Side-chain chemistry of a minibinder against an MBL fold metallo-hydrolase

The site on this MBL fold metallo-hydrolase posed a mixed chemical problem. Its loops and helices presented greasy side chains among charged ones, so a binder had to cover the former without stranding the latter. All structures and binding effects described here came from structure prediction, not from laboratory measurement.

The target sequence was: METGYQVYTLRVSSGKMINYCYILVDAKSQEAAIIDPAWELDKITTQLEALGVNLKFILLTHSHNDHVDLVHALIPKYQPSVYMSRIESEYYEYDCDSLIRFEDKDCIQLGETTITCLVTPGHTKGSSCFLLSDDIFTGDTVFIEGCGMCEGAGASPDDLFESVQKIKGIAEKHVRVYPGHSFGKEPGYSMTYLSTYNIYFQLDKEDFINFRMRKNQKVLYSFV

The starting 84-residue minibinder was: PEISREEFQEMMKAKLEELKKVLKDSGLYDEIINRLEEIIEDPDVTVEEVIDFVEEQMRKLPMHEAMALAAFLNMYLLLKRWLR

The two are predicted to dock like this:
Amino acid sequence: METGYQVYTLRVSSGKMINYCYILVDAKSQEAAIIDPAWELDKITTQLEALGVNLKFILLTHSHNDHVDLVHALIPKYQPSVYMSRIESEYYEYDCDSLIRFEDKDCIQLGETTITCLVTPGHTKGSSCFLLSDDIFTGDTVFIEGCGMCEGAGASPDDLFESVQKIKGIAEKHVRVYPGHSFGKEPGYSMTYLSTYNIYFQLDKEDFINFRMRKNQKVLYSFV
Amino acid sequence: PEISREEFQEMMKAKLEELKKVLKDSGLYDEIINRLEEIIEDPDVTVEEVIDFVEEQMRKLPMHEAMALAAFLNMYLLLKRWLR
């Protein structure tokens, strides 16, 4: 089936930190969603203007500051609905105007494009992915090269392992992965690539947890 | 999957070329790349030695370079599991 949507990748930075925001556009309606908007408001608004789209939704994979940074700046400008999992919003007490709290497997309709919400805990209590027919936005649950840290309140490497298995079971092999961060590879590698070359996709549960929580390694390596 | 030593070296050299692009302007380029080339060729180097080296370099690198080196290490560890 032909997809009727386009994904635009925006690489944004603050200091030495690099994040990816994504603009999802339904081709027929020209309605748009933005995923995890951060730091570079002018870059985002310039891209939205250039595309000539109606920003209808903000989709939040989780509540960490670098993923929600521009929500309050975008609300008065575009009056979007904002989506975050109920678990994430309630556990971390995240709130904003027009917040809609979703459950696992809920669907969001952007024109003719159906967005499936997958609650994939581990990095945070209610971290989530947004699945399309050919693409998945994974936030900090999985990266091309690794997976999210499991530090702080609500995090769980046990949950993250189960969430990786969930993504493997639901996202078809051709689906392109669009993470919140990248560690040398551009977004858009396939689920086939991750299943083959991402070590976290290859480990059993015990090895996954031990590797994710590497006790004798420096904090910097623990990010991947 | 199982891979030969030759396949391991070829795959790791390809990953090293990706890392070279990220590190091209690093003041640590020669030190890191020369050592990683030795590591790829050396059947006797331990995983612990490789991890220790990578972590030491990561402390000296800006964040984006350190993270690319960490991703290289993840690929190395994966392919070592496949190496017969």

In the first mutant, the binder changed K to R at position 15, on helix 1 near the target's K185, and L to V at position 77, on helix 4 against the target's F211. The pair was computed to be favorable and became the parent sequence. R15 hydrogen-bonded to the target's Y193, and V77 touched both I199 and F211; either gain may have helped.

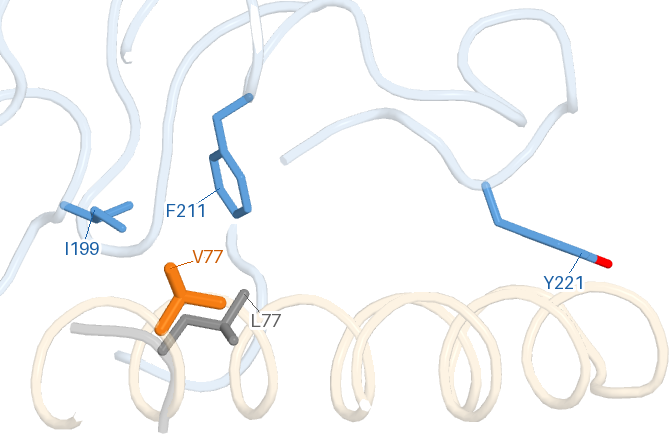
L to V at position 77 beside target I199, F211 and Y221, with the old side chain gray, the new one orange and target residues blue. Here and below, any dashes link polar atoms that lie close in one sampled model; only those that persist from model to model count as bonds in the text.

Next came E to W at position 18, which formed a salt bridge with the target's K185; L to I at position 61, a loop residue without a steady partner; and A to M at position 70, which grazed the target's V224 from helix 4. Together they were computed to be strongly unfavorable. No reliable complex emerged, perhaps owing to the lost charge or the added bulk.

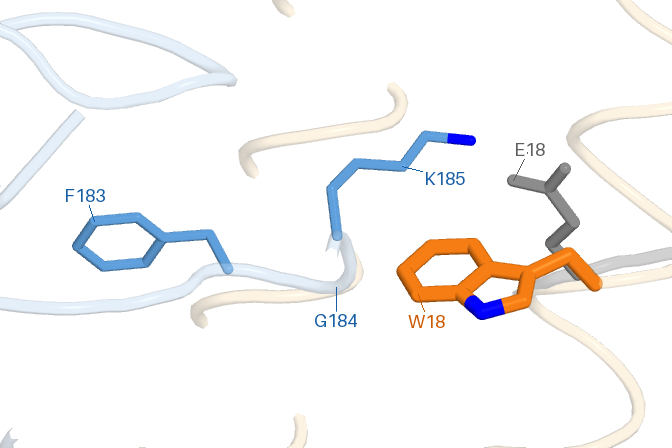
E to W at position 18, overlaid on the parent's pose near target F183, G184 and K185.

Another mutant combined R to K at position 15, which contacted the target's Y193, with G to P at position 27, in a loop off the interface. This was computed to be favorable, and both substitutions were kept. K15 now formed a salt bridge with the target's E145, while binder P62 and H64 reached target K16 and I18. The starting lysine had lacked that bridge, so the proline may have contributed by stiffening its loop.

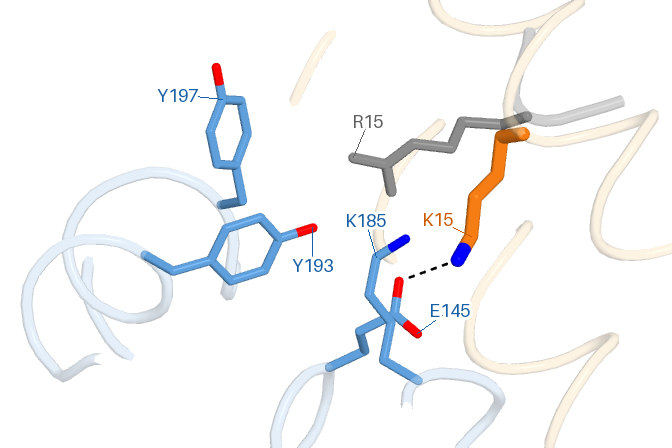
R to K at position 15 among target E145, K185, Y193 and Y197.

Three substitutions followed: R to K at position 59 on helix 3, P to D at position 62 in the next loop, and A to E at position 70. The old residues lay against the target's L220, K16 and F183, respectively. Computed to be favorable, this mutant became the parent sequence. K59 had no steady partner, but D62 formed a salt bridge with the target's K16, and E70 with both R212 and R214. The binder shifted, bringing its V47, I51 and E55 onto the target's V224, Y221 and R214. Matching acids to basic residues probably helped, although no substitution was tested alone.

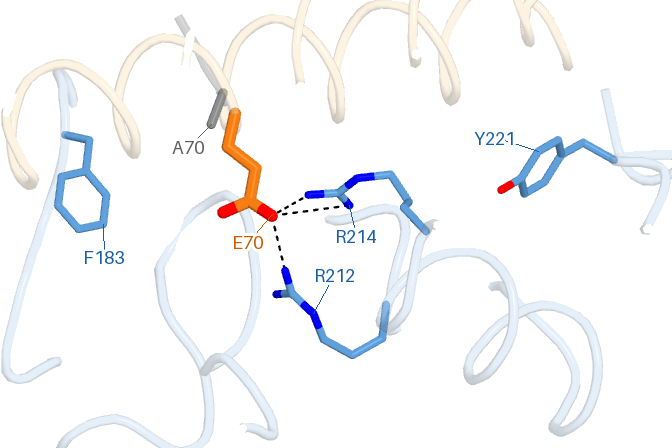
A to E at position 70 with target F183, R212, R214 and Y221.

E to H at position 70, the partner of those two arginines, was then paired with R to E at position 81, which touched the target's I199, F223 and V224 and hydrogen-bonded to the F223 backbone. The effect was computed to be highly unfavorable. The binder could not be placed reliably, plausibly because histidine lacks the negative charge and glutamate cannot donate that hydrogen bond.

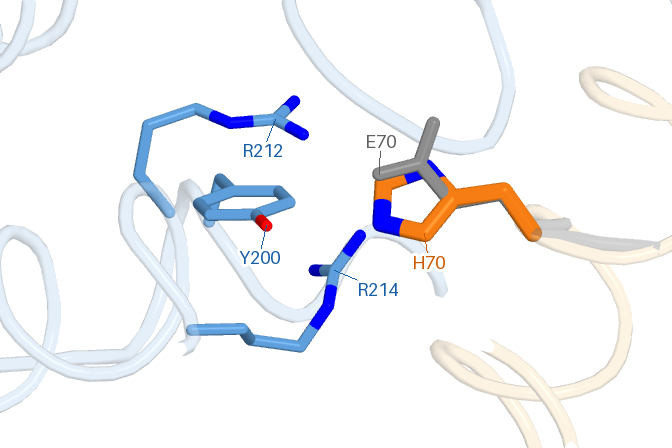
E to H at position 70, overlaid on the parent's pose near target Y200, R212 and R214.

Also on helix 4, M to Q at position 67 replaced a residue lying on the target's F143 and F183, and A to I at position 71 replaced one that skimmed E145 and F183. This mutant was computed to be very unfavorable and gave no dependable complex. A polar amide may have suited the aromatic rings poorly, or isoleucine may have lacked room.

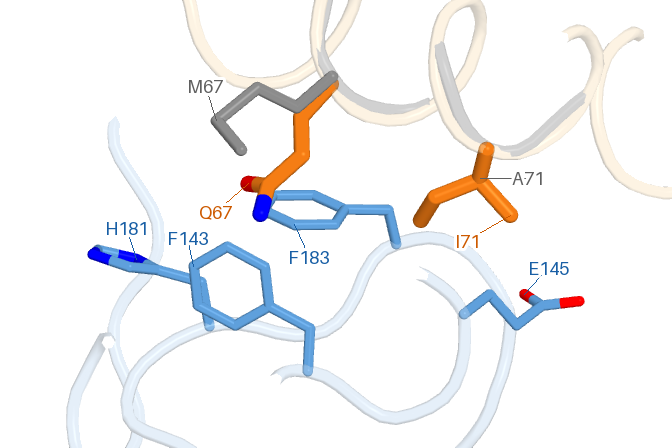
M to Q at position 67 and A to I at position 71, overlaid on the parent's pose near target F143, E145 and F183.

On helix 3, E to R at position 48 accompanied E to Q at position 55. The first glutamate rested on the target's Y221, and the second formed a salt bridge with R214. The pair was computed to be sharply unfavorable, leaving the binding geometry uncertain. Removing two acids probably weakened the predicted attraction to this basic region.

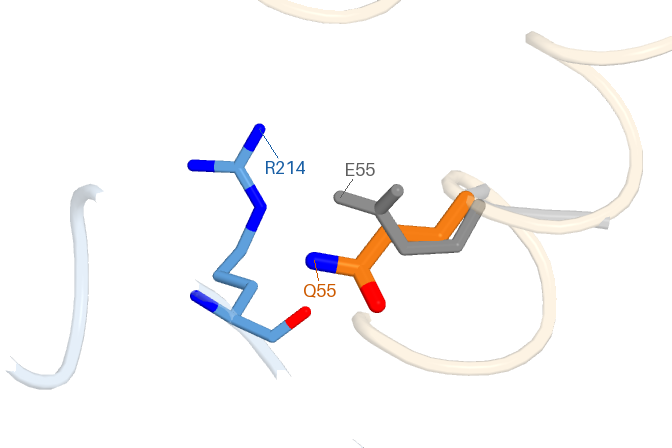
E to Q at position 55, overlaid on the parent's pose beside target R214.

The next mutant carried H to Y at position 64, which touched the target's I18 and F183, and A to S at position 71, on the fringe of E145 and F183. It was computed to be roughly neutral, so the parent sequence stayed. Y64 kept the same partners and S71 hydrogen-bonded to the target's E145, suggesting that another ring and another small residue both fitted.

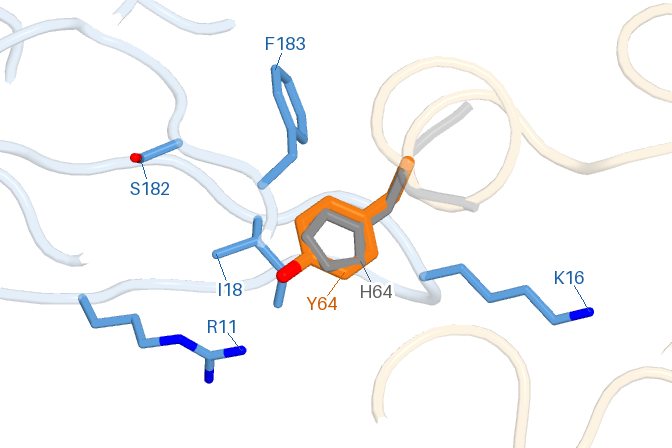
H to Y at position 64 near target K16, I18 and F183.

E to D at position 70 shortened the acid facing the target's R212 and R214, while L to F at position 78 enlarged a residue lying on Y197 and I199. The result was computed to be strongly unfavorable. The contacts did not readily explain this, since D70 kept both bridges and F78 added the target's T196 and Q202. Binder I51 did lose target R214, and W82 lost Y197, hinting at a strained fit.

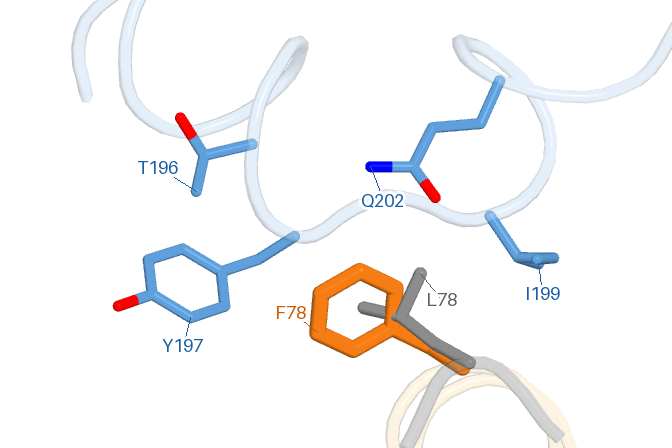
L to F at position 78 among target T196, Y197, I199 and Q202.

Then came D to E at position 62, paired with the target's K16, and E to K at position 70, paired with its two arginines. These were computed to be unfavorable by a wide margin. E62 kept its bridge, but the binder sat differently, with K70 against the target's M17 and D66. Charge reversal probably drove it from the arginines.

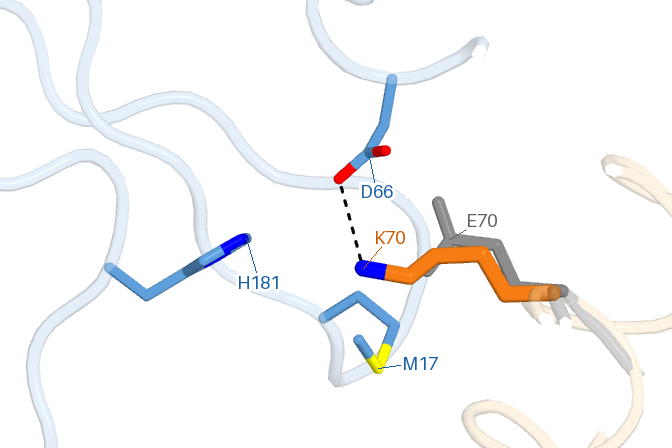
E to K at position 70 near target M17, D66 and H181, with the parent overlaid on the new pose.

K to Y at position 15, the salt-bridge partner of the target's E145, went with W to L at position 82, which covered the target's T196 and Y197. The mutant was computed to be unfavorable. Y15 hydrogen-bonded to E145, but L82 made no steady contact and binder E18 lost its bridge to target K185. Either the missing indole or the lost charge pairs could have been responsible.

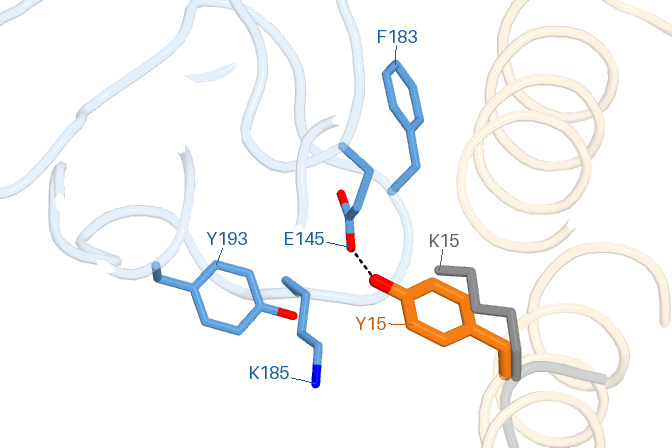
K to Y at position 15 near target E145, F183, K185 and Y193.

I to Y at position 51 altered a residue nestled among the target's F211, R214 and Y221, and M to L at position 67 altered the one spanning F143 and F183. The combination was computed to be unfavorable. Y51 traded the target's F211 for Q217, and L67 reached only F183, so poorer hydrophobic packing was a likely cause.

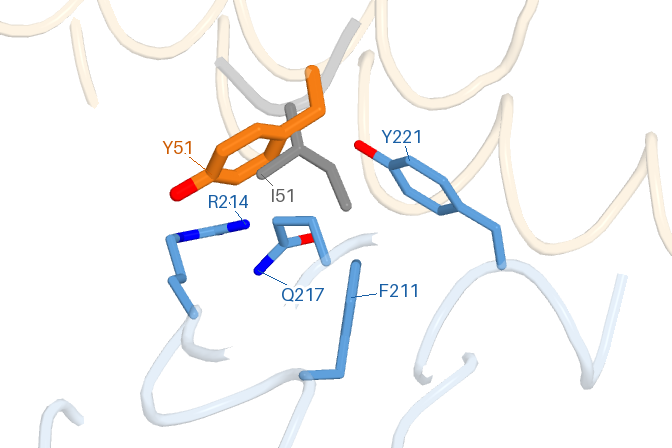
I to Y at position 51 among target F211, R214, Q217 and Y221.

Another pairing was D to W at position 62, which bridged to the target's K16, and M to F at position 63, which touched the target's M17 and M149. Binding was computed to be about unchanged, and neither substitution was kept. W62 lay against K16, while F63 met M17 and F183; new packing may have offset the lost salt bridge.

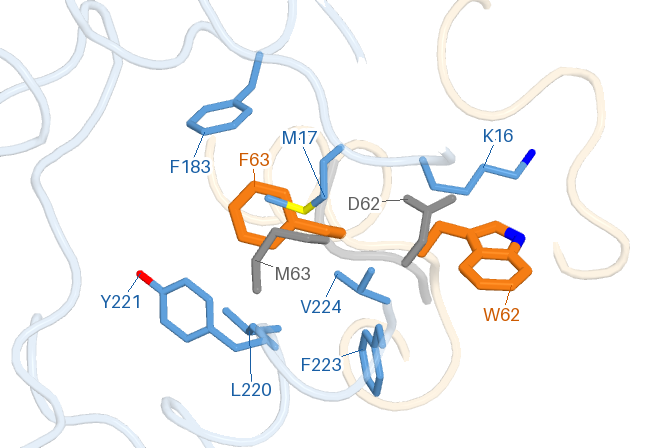
D to W at position 62 and M to F at position 63, with target residues including K16, M17 and F183.

A triple mutant made E to D at position 18, E to L at position 55 and M to Q at position 63. The glutamates had bridged to the target's K185 and R214, and the methionine had touched M17 and M149. It was computed to be severely unfavorable, with no trustworthy placement. A shorter acid, a missing charge or a more polar contact could each have contributed.

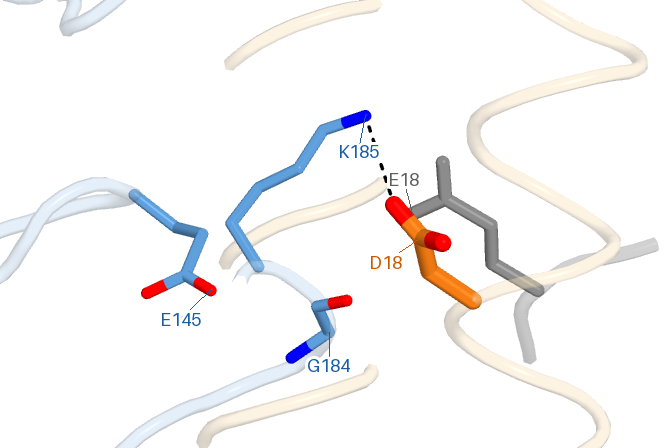
E to D at position 18 near target E145, G184 and K185.

H to S at position 64 and M to D at position 67 changed the residues covering the target's I18, F143 and F183. This pair was computed to be highly unfavorable. No clear binding mode remained, probably because a ring was lost and a carboxylate faced a nonpolar patch.

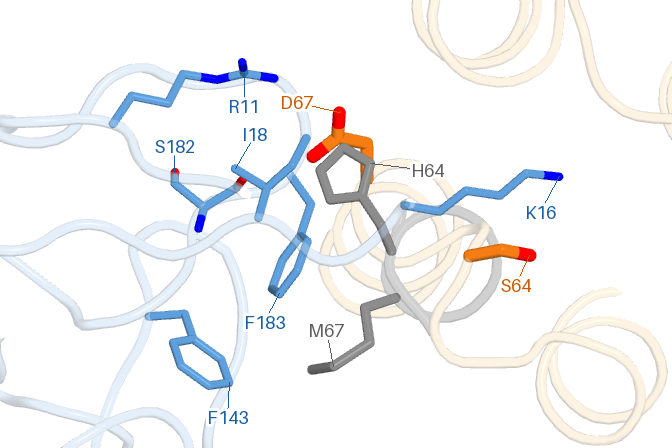
H to S at position 64 and M to D at position 67, overlaid on the parent's pose near target I18, F143 and F183.

I to W at position 51, against the target's F211, R214 and Y221, came with A to R at position 71, which brushed E145 and F183. Their effect was computed to be very unfavorable, and the complex was poorly defined. Either large side chain may have crowded the interface.

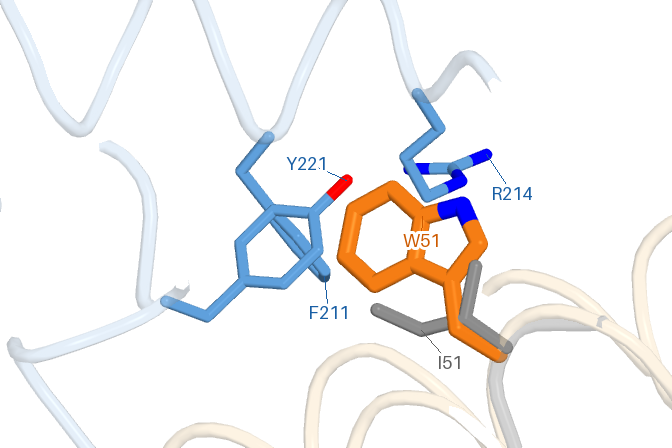
I to W at position 51, overlaid on the parent's pose near target F211, R214 and Y221.

The best design overall was therefore the fourth mutant, computed to be far more favorable than the start. It carried G to P at position 27, R to K at position 59, P to D at position 62, A to E at position 70 and L to V at position 77.

Its sequence was: PEISREEFQEMMKAKLEELKKVLKDSPLYDEIINRLEEIIEDPDVTVEEVIDFVEEQMKKLDMHEAMALEAFLNMYVLLKRWLR

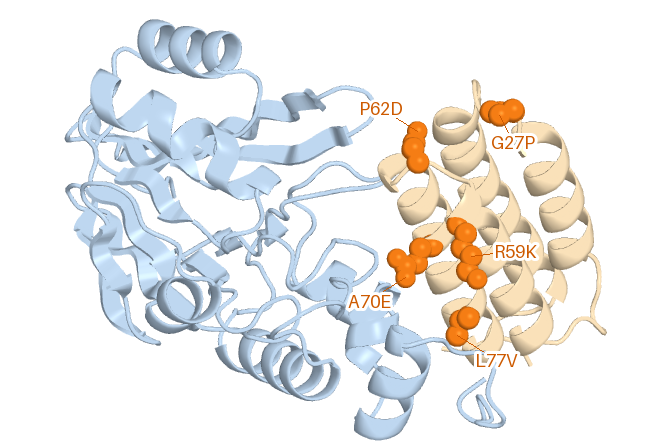
The whole final complex, with the target pale blue, the binder pale orange and side chains that differ from the start as orange spheres.

What did this target want from a binder? Substitutions always came in groups, so each preference was an inference. The predictions favored acids facing the target's basic residues, above all glutamate at binder position 70 against R212 and R214, supported by glutamates at 55 against R214 and at 18 against K185. The acid at 62 appeared more replaceable.

They also favored nonpolar packing, with binder M67 on target F143 and F183, I51 on F211 and Y221, L78 and W82 around Y197, a ring at position 64 and a hydrophobic residue at 63. Binder N74 and R81 supplied hydrogen bonds to the target backbone. The predictions disfavored mutants that shortened, removed or reversed the acid at position 70, made position 67 polar, enlarged position 51, or put something bulky at 71, where alanine and serine both fitted.